# Contacts between a minibinder and the copper chaperone PCu(A)C

An arginine projects from a loop near the C-terminus of PCu(A)C, a copper chaperone from Guyparkeria, beside a largely nonpolar sheet face and an exposed strand. A 69-residue minibinder is designed against this site. All structures and outcomes described here are computed predictions, and none has been tested by experiment.

Target sequence: MQAAELQVSEPWVALAPPGAHATAGFMELHNPGDEPVDLVAADADGFDAVELHRSVNENGMHRMIEQERITVPAGGSVRLAPGGYHVMLIGIQRELAEGENVTLELTLADGSRQTVDAPVTPRGQAMGSHDSGHGHEH

Starting binder sequence: QRRRTYEFEFRLGRSDEDAFFIMMYLWQIVRVRERYARASEGGDDEERRRLARAFRELLEALERFLASR

The predicted pose of the binder on its target:
């Protein structure tokens, strides 16, 4: 039996604001397989806890809702982005600087694991993260 | 068990990306206040003072974010 696998692209971690003890990770998840794949957990060295969350806006009421899993449909993709699903990184144990990588370990429902290196990136500065802007400087 | 949900109501006429980061600051502010209450109940004065500084820094960061957008 082939272990489940997600194709991860454009991973990044938001640069924590001054005095912050949490931040978030973002990426695109593509499932090339014929069956749904569930992301059920993530871990990262340097943080006390990692949670899966979703942001929702309903007519000005904003919610941040913890998720037990993120399902990527067969042959489909799910984007983790601001305003949607994200990997919440809680309890920052070490200083994170722009350009450093956070190593994320993703756990899928079948127990398989994948490592993702996500650069710490200021919002709106990343050329190859989530902003296909016109420069790589803000 | 129950999943945690944090709710915030605001109307700033901003994009979903901006709203996400506003919620990130608010979420952290709520968490710092919760930790401050626990440190106060436990008599941990050093932790309480550290959390008070973090609270102020988060408020200042949120203010700068709102002023820049």
């Amino acid at each position: 039996m082939q272990a489940a696998e997600l194709q991860v692209s454009e991973p990044w971690v938001a640069l924590a604001p001054p005095g912050a003890h949490a931040t978030a990770g973002f990426m695109e998840l593509h499932n090339p397989g014929d069956e749904p794949v569930d992301l059920v957990a993530a871990d990262a060295d340097g943080f006390d806890a990692v949670e899966l969350h979703r942001s929702v806006n309903e007519n000005g009421m904003h919610r941040m809702i913890e998720q037990e899993r993120i399902t990527v449909p067969a042959g489909g993709s799910v984007r983790l982005a601001p305003g949607g699903y994200h990997v919440m990184l809680i309890g920052i144990q070490r200083e994170l600087a722009e350009g450093e990588n956070v190593t994320l370990e993703l756990t899928l429902a079948d127990g398989s694991r994948q490592t993702v290196d996500a650069p710490v990136t200021p919002r709106g500065q990343a050329m190859g993260s989530h902003d296909s802007g016109h420069g790589h400087e803000h | 068990q129950r999943r945690r949900t944090y709710e915030f109501e605001f109307r700033l006429g901003r994009s979903d990306e901006d709203a996400f980061f506003i919620m990130m600051y608010l979420w952290q502010i709520v968490r710092v206040r919760e930790r401050y209450a626990r440190a106060s109940e436990g008599g941990d004065d050093e932790e309480r003072r550290r959390l008070a500084r973090a609270f102020r820094e988060l408020l200042e960061a949120l203010e700068r974010f709102l002023a820049s957008r």

The arginine, target R123, forms a salt bridge with D18 of the binder's first helix. That helix lays F20, F21, M24 and W27 across the sheet face, while the binder's strand pairs with the target backbone at H62, M64 and E66. The second helix covers the target loop around G19 and A20. Each variant is built on, and compared with, the best design so far, called the working design.

## The helices and the borders of the site

The F10Y/F21L variant, modelled in complex with the target, is seemingly a weaker binder. In the loop after the binder's strand, tyrosine preserves the contacts of F10 with target G60 and H62. In the first helix, leucine meets target P17 but gives up A14 and R123, and binder F65 also loses R123. Reduced packing around the arginine may contribute, although neither change is isolated.

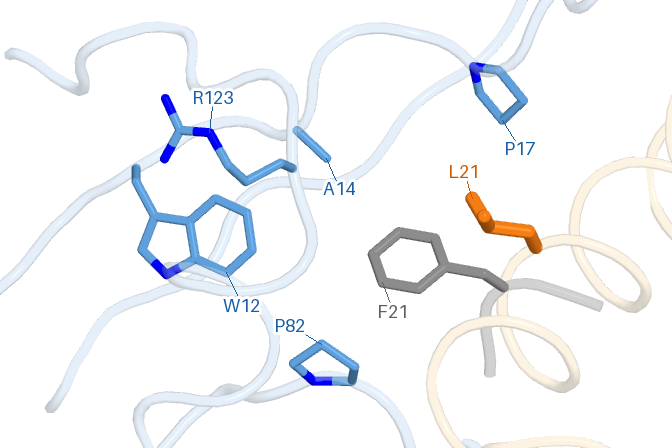
F21L beside target A14, P17 and R123, with the old side chain in gray, the new one in orange and target residues in blue. Dashes in these pictures mark polar contacts in a single prediction; the text goes by what most predictions agree on, which may be fewer bonds.

For D16E/Y25I, the prediction is an improvement, and both first-helix changes enter the working design. Position 16 only grazes target G83 with either acid, and isoleucine makes less contact with target P17 than tyrosine does. Any benefit may therefore be indirect: binder W27 now rests against target H53, and binder E57 gains a hydrogen bond to target H21.

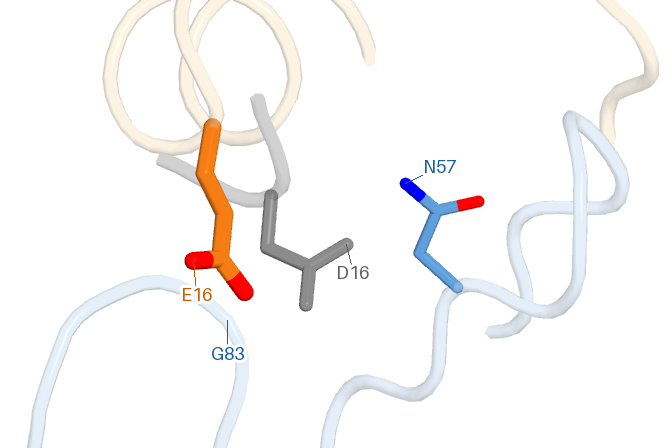
D16E near target N57 and G83.

The E9D/G13N/A54I changes are predicted to leave affinity about where it is, and are not kept. The shorter acid on the strand still contacts target M61, and loop position 13 has no steady partner either way. Isoleucine in the second helix fits more closely against target H21, but binder F10 loses a hydrogen bond to target H62, so small effects may cancel.

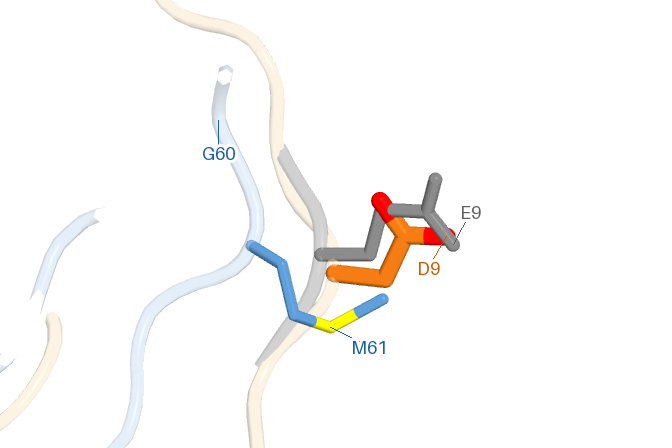
E9D beside target G60 and M61.

After E16T/F21Y/F65W, the binder is expected to lose affinity relative to the working design. Threonine remains at the margin, near target G83. Both enlarged aromatic side chains, one on each helix, retain target R123 but lose P17. Proline offers a good nonpolar surface for an aromatic ring, so this separation plausibly accounts for some of the loss.

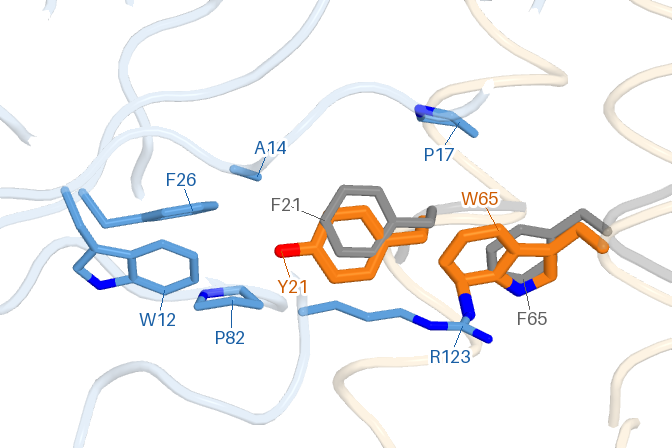
F21Y and F65W among target A14, P17 and R123.

R3L/I25L leaves the design a stronger binder in the model, and both changes are carried forward. Just before the strand, leucine keeps target E66 and exchanges I65 for E68. In the first helix, L25 settles against target A20, where isoleucine only brushes P17. Leucine also suits a helix better than the β-branched isoleucine, though either change could be responsible.

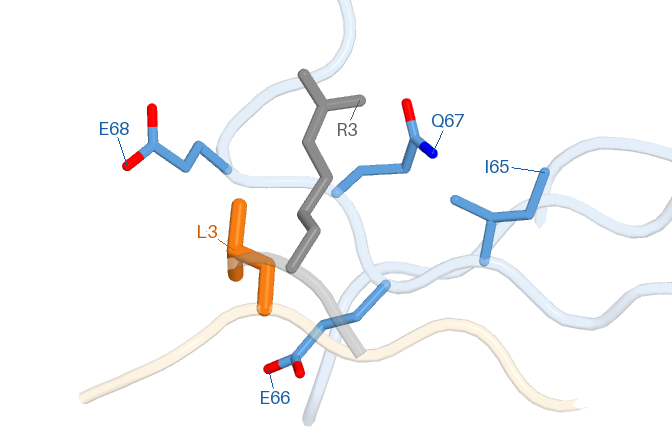
R3L alongside target I65, E66, Q67 and E68.

## The first helix and the arginine loop

With M24P/R31Y, the modelled association deteriorates greatly, and the binder can no longer be placed reliably on the target. In the working design, M24 contacts target A22, T23 and M88, and R31 forms a salt bridge with target E51. Proline lacks a backbone amide hydrogen and probably disrupts the first helix, while tyrosine removes the positive charge.

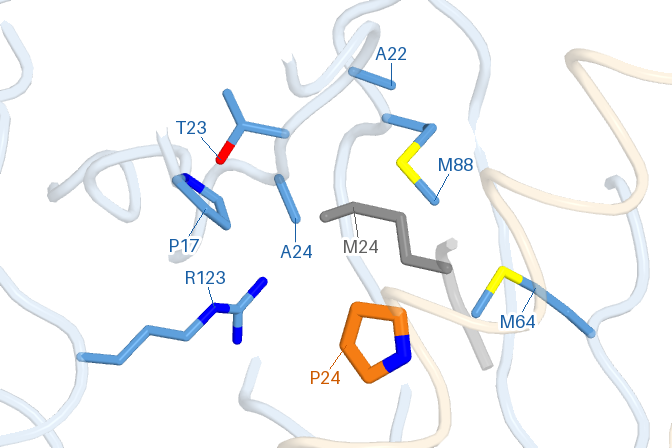
M24P with target A22, T23, M64 and M88.

Modelled with the target, the E17L/M23V/E57D variant seems no different as a binder and is set aside. Leucine retains target P82 and R123 but cannot make the side-chain hydrogen bond to G124. Valine keeps target H62 and M64 while releasing S55 and R63, and the shorter acid at 57 no longer bonds to target H21. These contacts appear dispensable here, or are offset by new packing from binder F20 and F21.

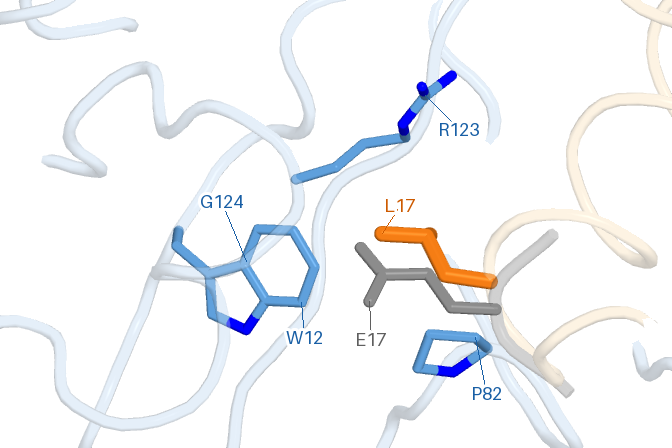
E17L near target P82, R123 and G124.

For E17D/R31K, the computed effect is neutral, and the working design stands. Both first-helix residues keep their charge but lose reach. Aspartate gives up the hydrogen bond to target G124 and the packing with R123, while lysine loses the salt bridge to target E51. Neither polar link seems essential, perhaps because water competes for such groups.

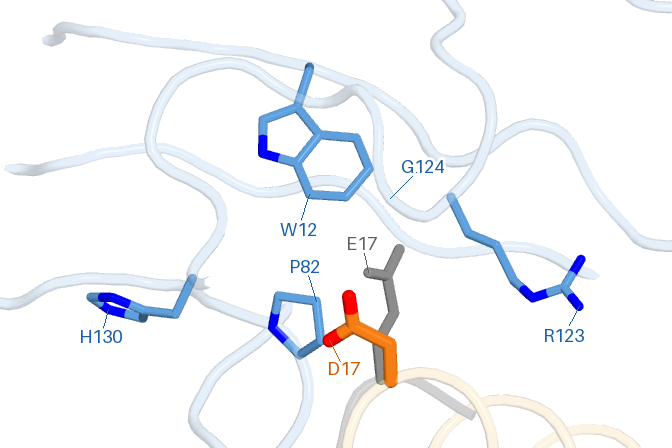
E17D near target P82, R123 and G124.

## The paired strand and the sheet face

The E7F/F10D/E17L changes compromise predicted affinity. On the strand, position 7 loses target M61 and its salt bridge to R63, while position 10 lets go of target G60 and H62. The backbone bond from binder R4 to target E66 also disappears. L17, which here adds contact with target W12, is tolerated in an earlier variant, so a loosened strand is the likelier cause.

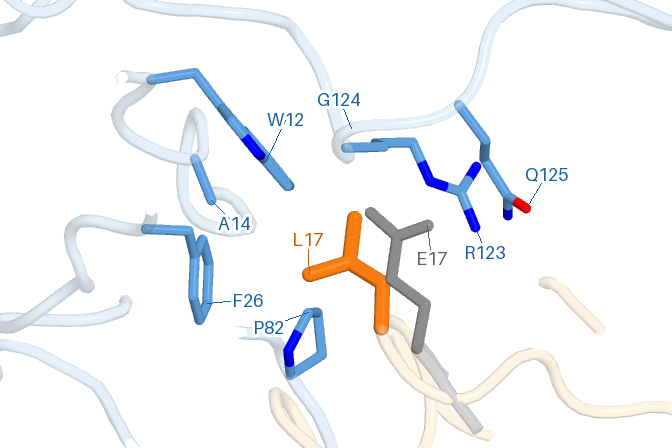
E17L among target W12, P82, R123 and G124.

After E7L/F20N, the binder is expected to show a large loss in affinity. Leucine still lies against target M61 and R63, without the salt bridge. The ring of binder F20 spans target A24, F26, P82 and H86, of which asparagine retains only P82. A small polar amide is a poor match for this mostly nonpolar patch, and probably compounds the loss of charge pairing.

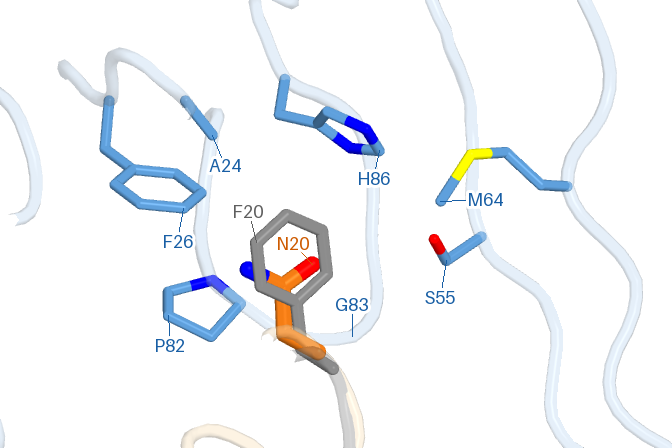
F20N facing target A24, F26, P82 and H86.

F8V/L58A leaves the design a much weaker binder by prediction. Valine preserves the strand's backbone bond to target H62, whereas alanine in the second helix falls short of target H21. Binder Q28 also shifts from target A22 to A20. These modest differences do not readily explain so large a loss; the two bulky side chains may also support the binder's own fold.

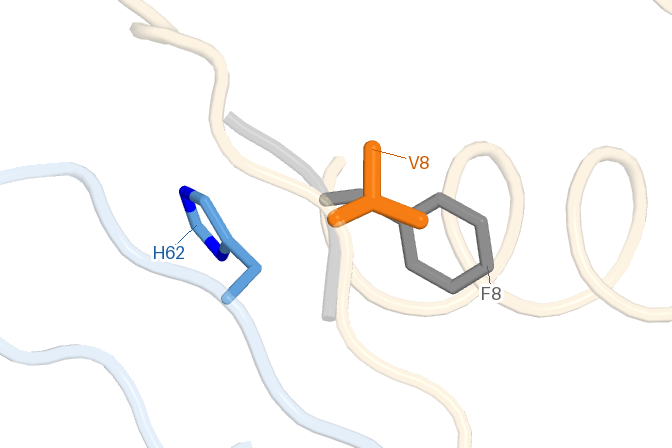
F8V beside target H62.

With E17W/M24H, the computed association seems to deteriorate. Tryptophan reaches target W12 and F26 but abandons R123 and the hydrogen bond to G124. Histidine retains target M88 while losing A22 and T23. Its rigid, polar ring may fit badly in the middle of the interface, and the new aromatic contacts at 17 bring no net gain.

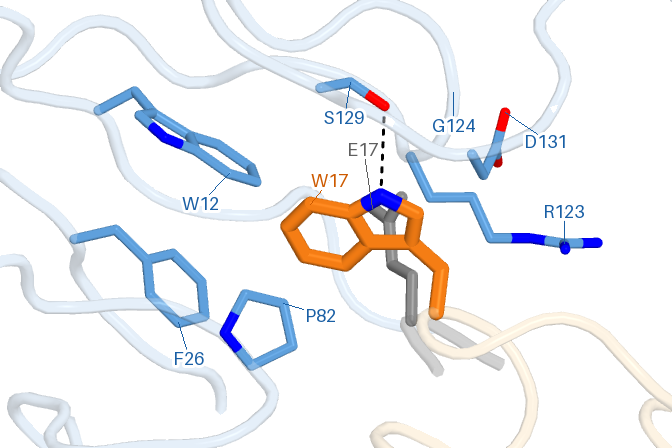
E17W among target W12, F26, P82 and R123.

The E7W/R31Y variant appears a far weaker binder in the modelled complex. Tryptophan lies on target M61 and R63, and tyrosine meets target I90, but the salt bridges from these positions to R63 and E51 are gone. Binder R4 forms new ones with target E51 and E66, without rescuing the design. Since the earlier lysine variant tolerates losing the bridge at 31, aromatic bulk there or the missing acid at 7 may matter more.

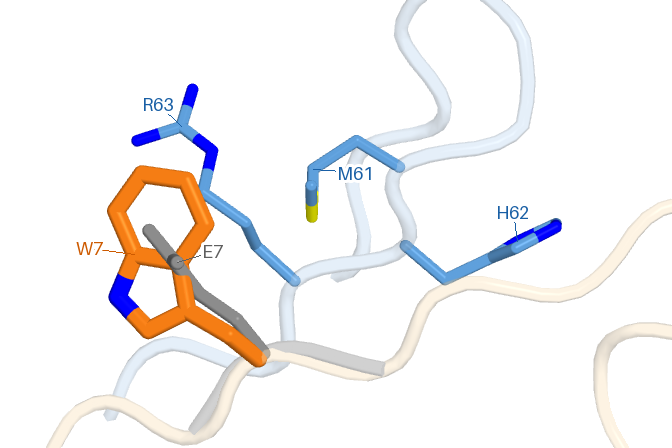
E7W alongside target M61, H62 and R63.

For T5L/F10N, the prediction is a major setback. Strand position 5 loses target R63, and asparagine at 10 touches target G60 without the former hydrogen bonds to G60 and H62. At the opposite end, binder L3 and R4 lose contacts with target E66. The pairing seems to fray at both ends, possibly because threonine favors a strand conformation and the phenylalanine ring steadies the following loop.

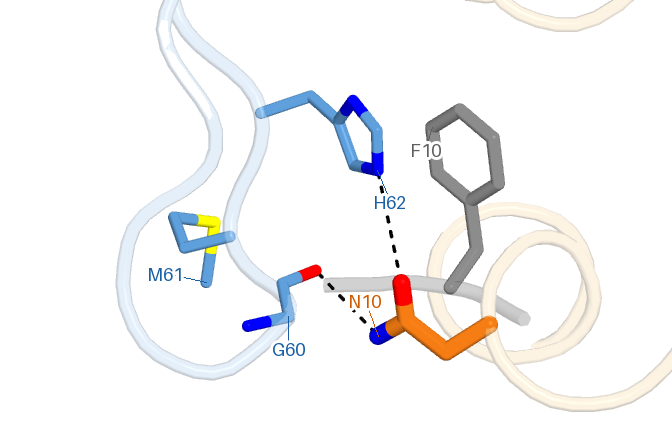
F10N near target G60, M61 and H62, with the old binder superimposed on the new pose.

The L3I/E9H changes spare predicted affinity and are not adopted. Isoleucine, ahead of the strand, keeps target E68 but loses E66, and histidine contacts target M61 as glutamate does. Position 9 thus seems not to need a negative charge, which is consistent with its uncharged partner.

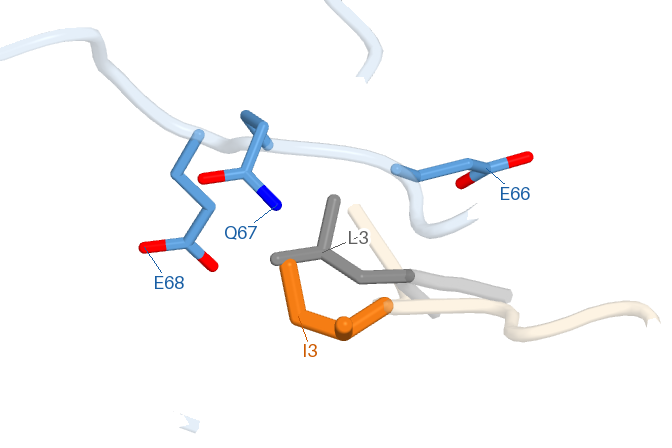
L3I beside target E66, Q67 and E68.

## The middle of the first helix

After E9N/M23V/M24S, the binder is expected to gain affinity, and all three changes join the working design. Asparagine only skims target G60 and M61, valine keeps target H62 and M64, and serine trades packing with target A22, T23 and M88 for light contact with M64 and M88. Binder R31 gains a salt bridge to target E66. The reduced packing does not itself explain the gain, though smaller side chains may let the helix seat more comfortably.

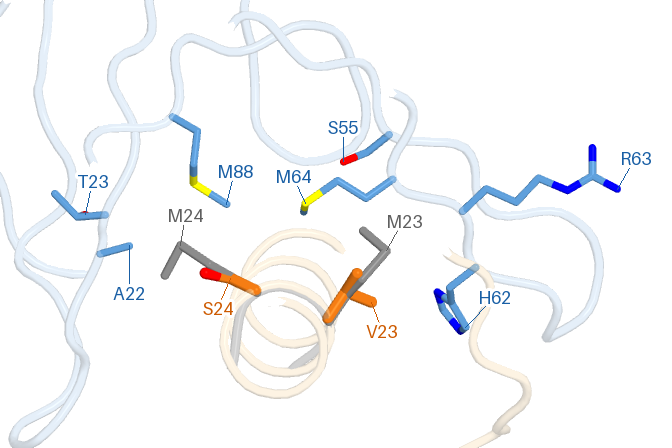
M23V and M24S facing target A22, T23, H62, M64 and M88.

E17L/F21T/L59A leaves the design an about equally good binder in the model, and is not retained. Leucine exchanges target R123 and G124 for W12 and P82, threonine keeps only target P17, and position 59 in the second helix has no steady target contact either way. An aromatic ring at 21 is apparently not indispensable, at least with leucine supplying nonpolar contact one turn away.

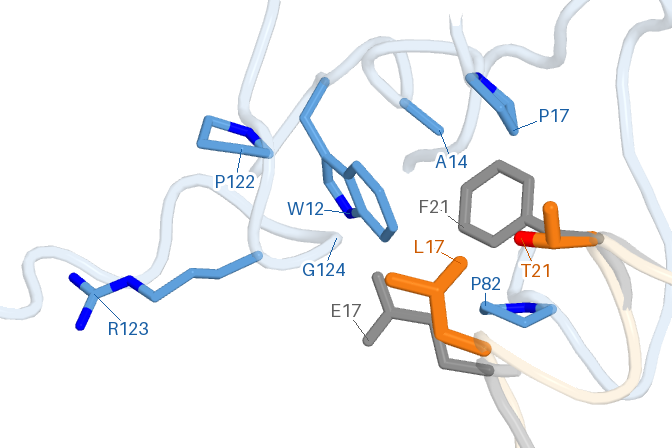
E17L and F21T among target W12, A14, P17, P82 and R123.

## The interface as a whole

The best design carries R3L/E9N/D16E/M23V/M24S/Y25L. It is predicted to bind far better than the starting design, and its interface is modelled with confidence.

Final binder sequence: QRLRTYEFNFRLGRSEEDAFFIVSLLWQIVRVRERYARASEGGDDEERRRLARAFRELLEALERFLASR

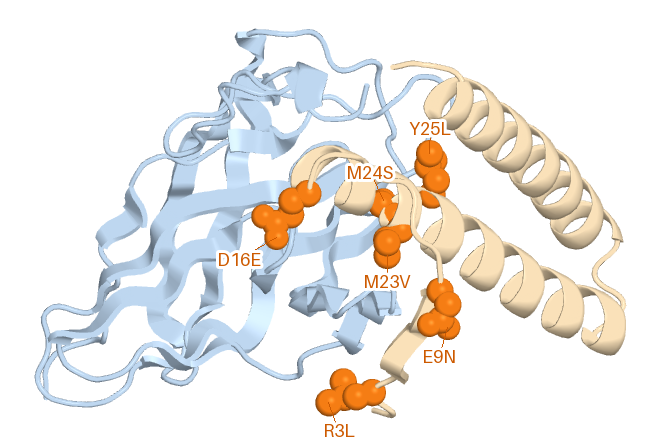
The final complex, with the target in pale blue, the binder in pale orange and side chains that differ from the start as orange spheres.

The predictions favor a binder whose strand and adjoining loop stay paired with the target from G60 to E66. They prefer threonine at binder position 5, an acid at 7 opposite target R63, and phenylalanine at 8 and 10. On the helices, they favor an aromatic ring at 20 against target F26 and H86, and leucine at 25 and 58 beside target A20. These preferences are inferred from combined changes. Binder D18, W27 and Q28 supply a salt bridge, broad nonpolar packing and hydrogen bonds to the target backbone, respectively, but are never varied.

Small side chains are favored at binder positions 23 and 24, and a basic residue suits 31, near target E51 and E66. Positions 3, 9 and 17 accept several chemistries, while the evidence at 21 is mixed. The models argue against proline or histidine at 24, tyrosine at 31, nonpolar replacements for the acid at 7, and smaller side chains at 8, 10, 20 and 58.